The starting design is a nanobody modelled against HybE, a [NiFe]-hydrogenase assembly chaperone from Sutterellaceae. Every structure and binding effect described here is a computed prediction, and none comes from an experiment.

Target sequence: MAKTTSISDDEPIRFEKKPRQKVRIRVFKTSPQKYFEEGFRKIAATRMKGVPICNPRLTVSSVPFRRVDGQWVGGVVTPWSLLVIRACGNPETWTNIAETKIKGVELPGGEFSFMGVVDPELGVYQSCSLLSPTWEIGDQPTAEAVVQISLDTMLSPPDPNKKEPEPELGEPLTPQKPLSEIPEKMTRRQIVIRAVEAPDAGRR

Starting nanobody sequence: DVQLQESGGGLVQAGGSLRLSCAASGSLLIYPIVGWWRQAPGKEREFVARIRSDGSITLADSVKGRFTISIDSAENTLALQMNRLKPEDTAVYYCFAFREFVYWGQGTQVTVSS

Residues are numbered sequentially along each chain, without an antibody numbering scheme. In CDR3, the nanobody's Phe98 rests against target Ile53, Trp80 and Pro133, Glu100 hydrogen-bonds through its backbone to Trp80, and Phe101 lies among Phe40, Ile43, Met48, Trp80 and Asp119. Ile33 of CDR1 and Arg50 of CDR2 both meet the target's Trp135, while framework residues cover its Ile13, Phe15 and Pro52. This design is the first template, the running best on which each candidate is built and against which it is judged.

Combining L29V in CDR1 with F98Y in CDR3 gives a candidate that ranks worse. Leu29 has no lasting contact, whereas Phe98 occupies the largely nonpolar patch of target Ile53, Trp80 and Pro133. An added hydroxyl may suit that patch poorly, but the candidate cannot be placed reliably, and neither substitution is tested alone.

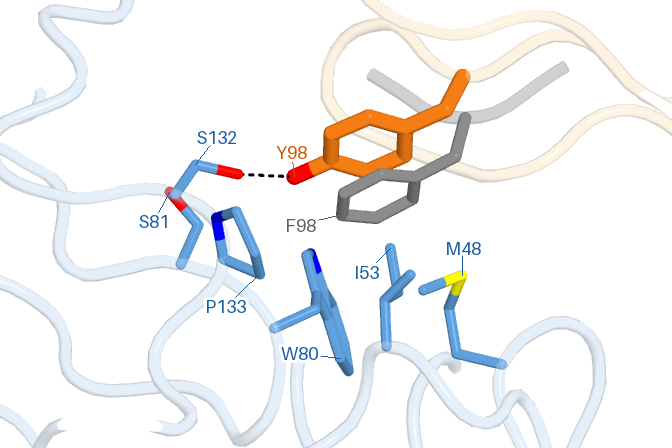
F98Y beside target Ile53, Trp80 and Pro133, with the old side chain in gray, the new one in orange and target residues in blue. Here and below, any dashes link polar atoms that lie close in one sampled model; the text counts only contacts that most of the models share.

Y31F, in CDR1, is predicted to bind more weakly. It removes only a hydroxyl from a residue that makes no persistent contact with the target, yet the binding mode becomes uncertain. The contacts do not explain why.

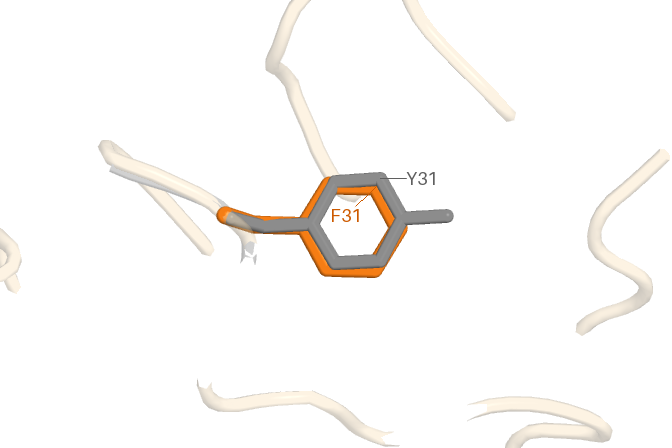
Y31F overlaid on the template's pose, with no target residue near enough to draw.

The CDR2 substitution R52E is predicted to bind more tightly. Arg52 only grazes target Trp135 and Arg204, and Glu52 holds no contact as the nanobody repositions. Removing a positive charge near Arg204 may relieve some repulsion. This candidate becomes the template.

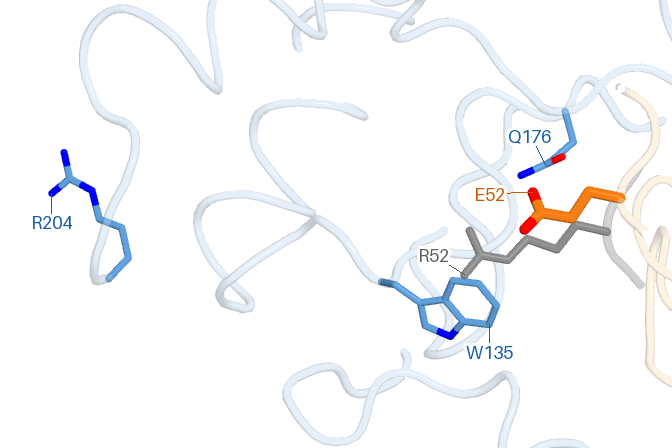
R52E with target Trp135, Gln176 and Arg204.

Together, L28K, L29V and I30Y rank far worse. In the template, Leu29 now leans on target Leu179 and shares a backbone hydrogen bond with it, Ile30 brushes Thr100 and the Pro178 to Ser180 stretch, and Leu28 has no regular partner. Changing the charge and shape of this CDR1 segment may disturb that pairing, although no dependable pose emerges to show it.

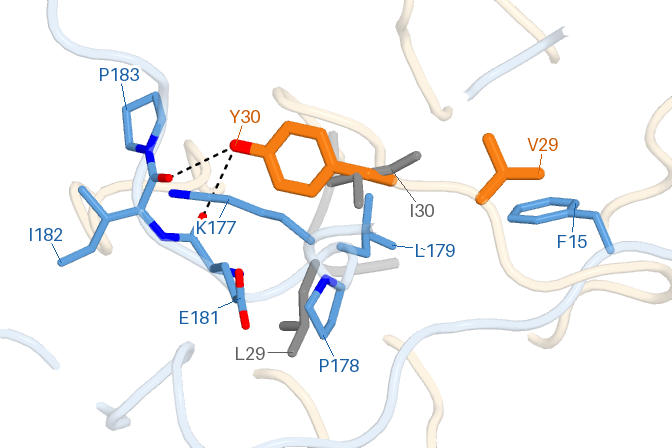
I30Y and L29V near target Pro178, Leu179 and Ile182.

A candidate carrying I30L, R99K and F101Y scores far below the template. Ile30 touches the target lightly, Arg99 lies against Met115, and Phe101 sits in the mostly hydrophobic pocket around Phe40, Met48 and Trp80. Burying a hydroxyl there could be costly, but with no trustworthy model of the complex, the loss cannot be assigned to any one of these conservative substitutions.

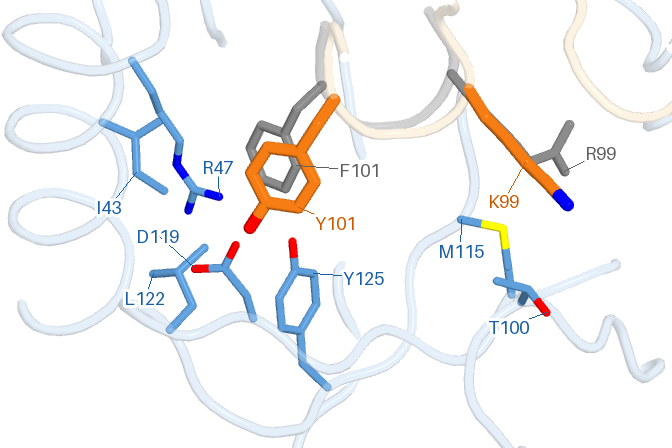
F101Y and R99K overlaid on the template's pose, near target Ile43, Met115 and Asp119.

P32Y, in CDR1, is predicted to destabilize the complex greatly. Pro32 just reaches target Gln176, and the tyrosine version finds no convincing placement. Proline restricts the backbone and tyrosine needs much more room, so the loop may not accommodate the exchange in this template.

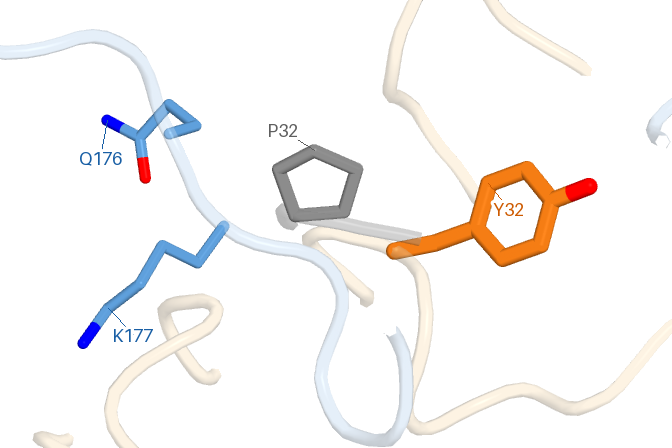
P32Y overlaid on the template's pose, beside target Gln176 and Lys177.

Pairing L29Q with Y31S is predicted to be helpful. Position 29 gives up its hydrogen bond and packing with target Leu179 for a glancing contact with Pro175, and position 31 remains without a partner. As the nanobody resettles, its Phe96 meets target Ile53 and its Asp1 moves clear of the like-charged Glu99. The benefit may come from this overall fit. Both substitutions enter the template.

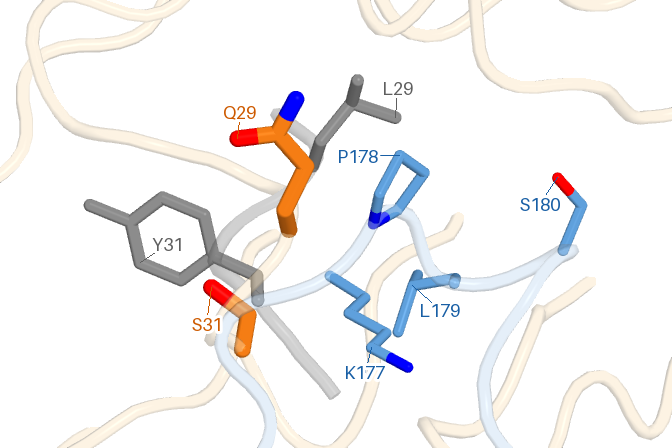
L29Q and Y31S near target Lys177, Pro178, Leu179 and Ser180.

With S31F, the candidate is predicted to bind much more weakly. Neither serine nor phenylalanine engages the target, but the nanobody moves, and its Glu100 trades packing against Val117 and Tyr125 for Leu83. Phenylalanine has now scored below both tyrosine and serine here, perhaps through an indirect effect on the shape of CDR1.

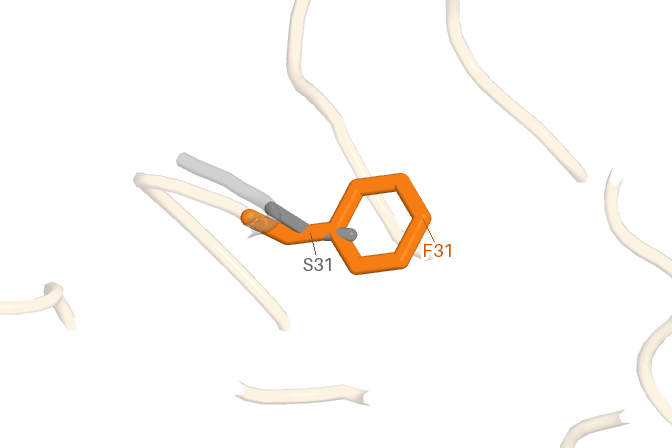
S31F, with no target residue within drawing range.

V34M, at the end of CDR1, ranks far worse. Neither side chain keeps a contact with the target, yet the nanobody's Ala23, Ile33 and Phe96 separate from Phe15, Trp135 and Ile53, respectively. The longer methionine may disturb the nanobody's own packing and so change how it sits.

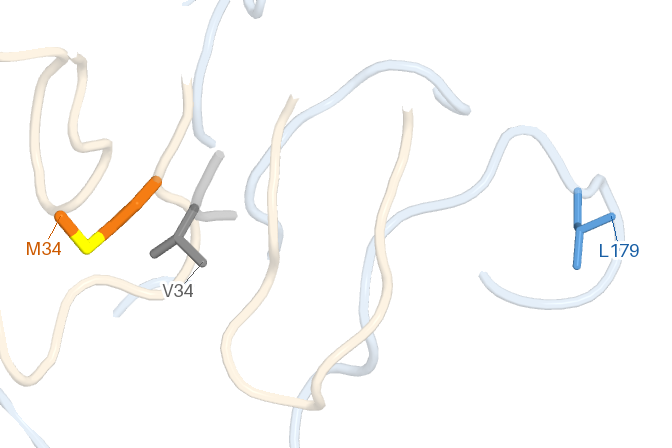
V34M with target Leu179.

The combination of R50P, F98L and F101I is predicted to be very harmful. Pro50 retains the contact with target Trp135, but Leu98 loses Trp80 and Pro133, and Ile101 loses Phe40, Ile43 and Asp119 while picking up Arg47. In the altered pose, the nanobody's Glu100 also drops the hydrogen bonds it makes to Tyr125 and Ser127 in the template. New framework contacts with target Pro52 do not compensate. The smaller aliphatic side chains probably fill the aromatic sites poorly, though their effects are not separated.

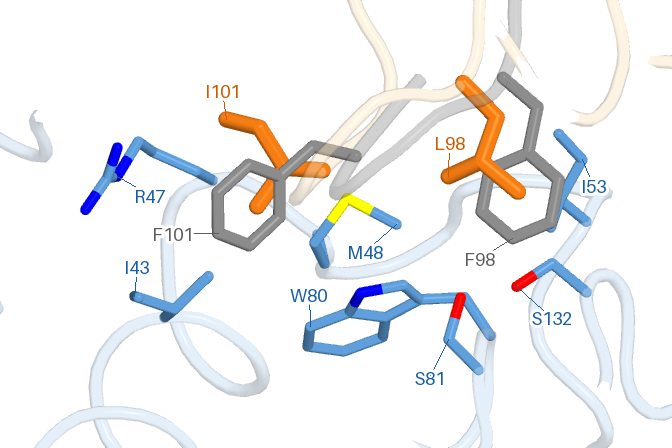
F101I and F98L among target Ile43, Arg47, Met48, Ile53 and Trp80.

Introducing I33V, F98M and E100R leaves the candidate far below the template, with its placement unresolved. Ile33 and Phe98 had shared the surface around target Ile53 and Pro133, and Glu100 had bonded to Tyr125 and Ser127. Less nonpolar bulk, a lost ring and a reversed charge could each contribute.

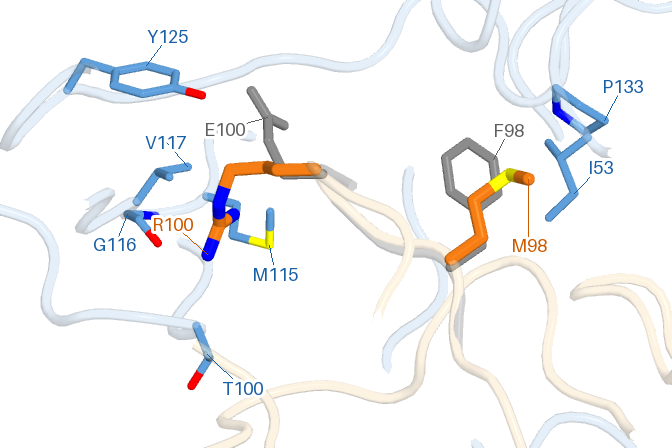
E100R and F98M overlaid on the template's pose, near target Ile53, Val117, Tyr125 and Pro133.

L28V, P32I and F96L together are predicted to weaken binding sharply. In the template, Leu28 is unengaged, Pro32 sits against target Ser132 and Phe96 against Ile53. All the replacements are hydrophobic, so shape or loop geometry may be at issue, but the modelled complex is too uncertain to say.

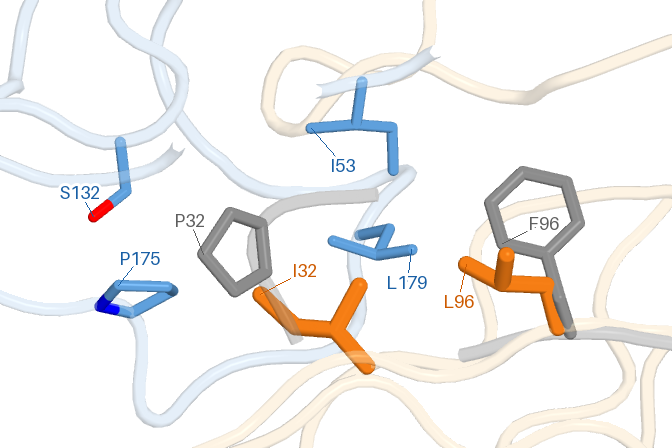
P32I and F96L near target Ile53, Ser132, Pro175 and Leu179.

On its own, E100A ranks far worse. Alanine keeps the backbone hydrogen bond to target Trp80 and the contact with Val117, but loses the packing on Tyr125 and the bonds to Tyr125 and Ser127. The nanobody also slips, taking Phe96 off Ile53 and returning Asp1 toward Glu99. This single substitution suggests that the glutamate side chain matters, probably because its carboxylate accepts hydrogen bonds from the target's hydroxyls.

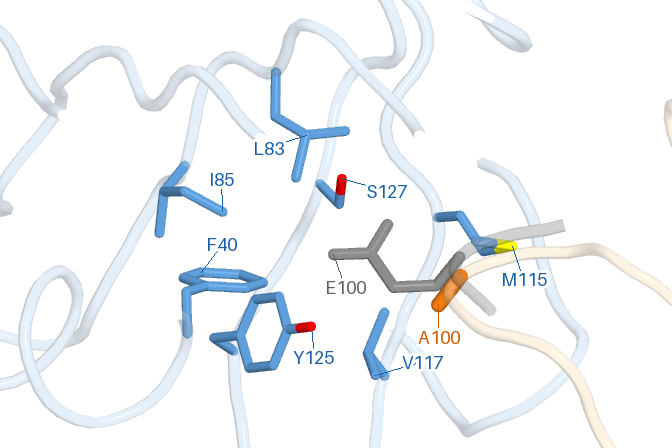
E100A with target Val117, Tyr125 and Ser127.

I51R, in CDR2, is predicted to be harmless, ranking about level with the template. The pose adjusts, but neither isoleucine nor arginine holds on to the target, which may be why so different a side chain is tolerated. It is not carried forward.

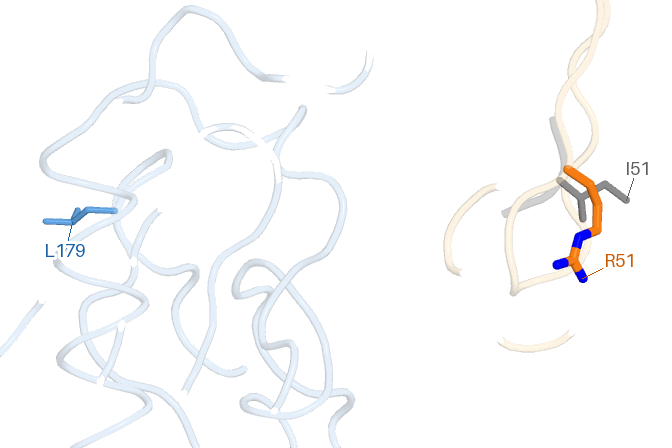
I51R with target Leu179.

Nearby, S53Y scores about the same as the template. Where serine had no partner, tyrosine lies against target Gln176 and Lys177 and hydrogen-bonds to the Lys177 backbone. Meanwhile, the nanobody's Phe96 leaves Ile53 and its Asp1 approaches Glu99, so gains and losses may cancel. The template is unchanged.

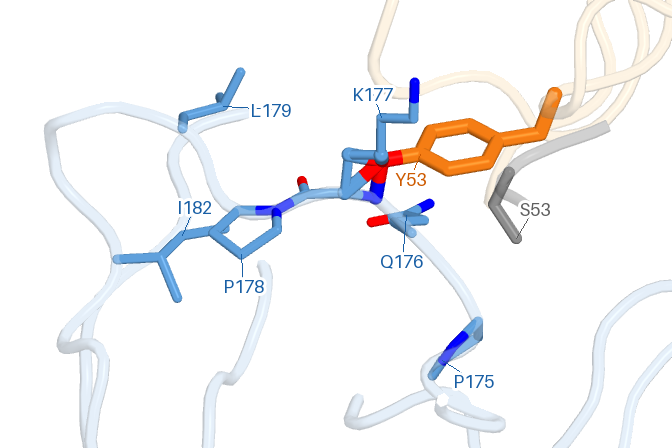
S53Y beside target Gln176, Lys177 and Leu179.

Made together, P32Y, R50P and S53T are predicted to stabilize the complex. Tyr32 extends beyond proline's contact with target Ser132 to reach Ser129, Gln176, Lys177 and Pro178. Thr53 gains Leu179, while Pro50 gives up Trp135. In the new pose, the nanobody's Gln29 pairs its backbone with those of Leu179 and Ser180, although Phe96 loses Ile53 and Asp1 lies near Glu99 again. P32Y ranked far worse alone in an earlier template, so its effect seems to depend on its neighbours, and no single substitution can take the credit. All three are kept.

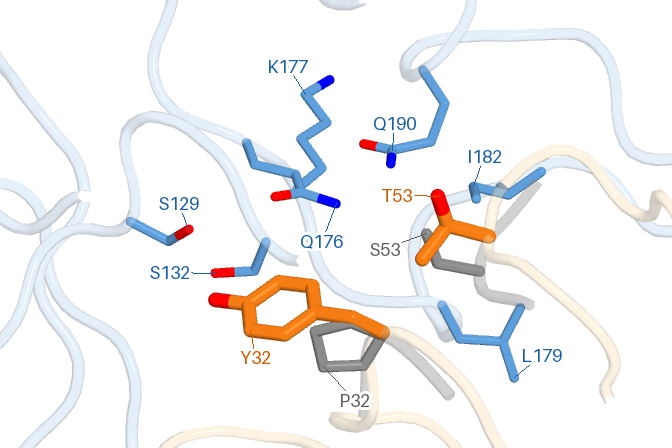
P32Y and S53T near target Ser129, Ser132, Gln176, Lys177 and Leu179.

This candidate is the best overall. It carries L29Q, Y31S, P32Y, R50P, R52E and S53T, has a confidently modelled interface, and is predicted to bind much more tightly than the starting design.

Final nanobody sequence: DVQLQESGGGLVQAGGSLRLSCAASGSLQISYIVGWWRQAPGKEREFVAPIETDGSITLADSVKGRFTISIDSAENTLALQMNRLKPEDTAVYYCFAFREFVYWGQGTQVTVSS

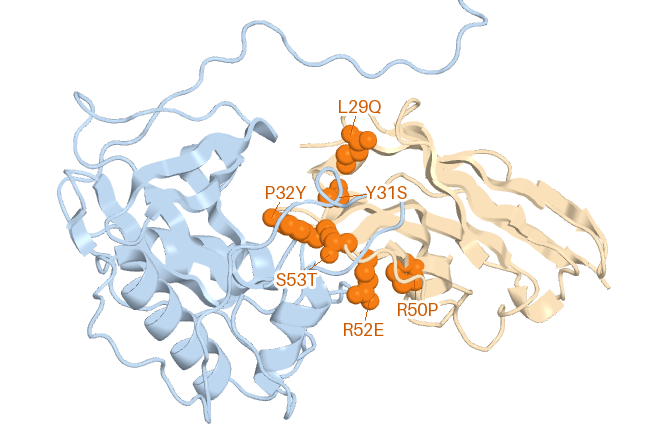
The whole final complex, with the target in pale blue, the nanobody in pale orange and side chains that differ from the start as orange spheres.

The predictions favor a binder that keeps its CDR3 intact. Glutamate at position 100, supplying hydrogen bonds to target Tyr125 and Ser127, has the most direct support. Phenylalanine is favored at 98, against Ile53, Trp80 and Pro133, and at 101, in the pocket around Phe40 and Met48, though these were changed only in combinations. Nonpolar Ile33 covers target Pro133 and Trp135, and the framework covers Phe15 and Pro52.

Around that core, the favored arrangement lays CDR1 along target Gln176 to Ser180, with Gln29 and Ser31 making backbone bonds and Tyr32 adding a broad ring, in the company of Pro50 and Thr53. Glutamate is preferred to arginine at position 52. The predictions argue against phenylalanine at 31, methionine at 34, shortening Glu100, and assuming that Tyr32 will help without its accompanying substitutions.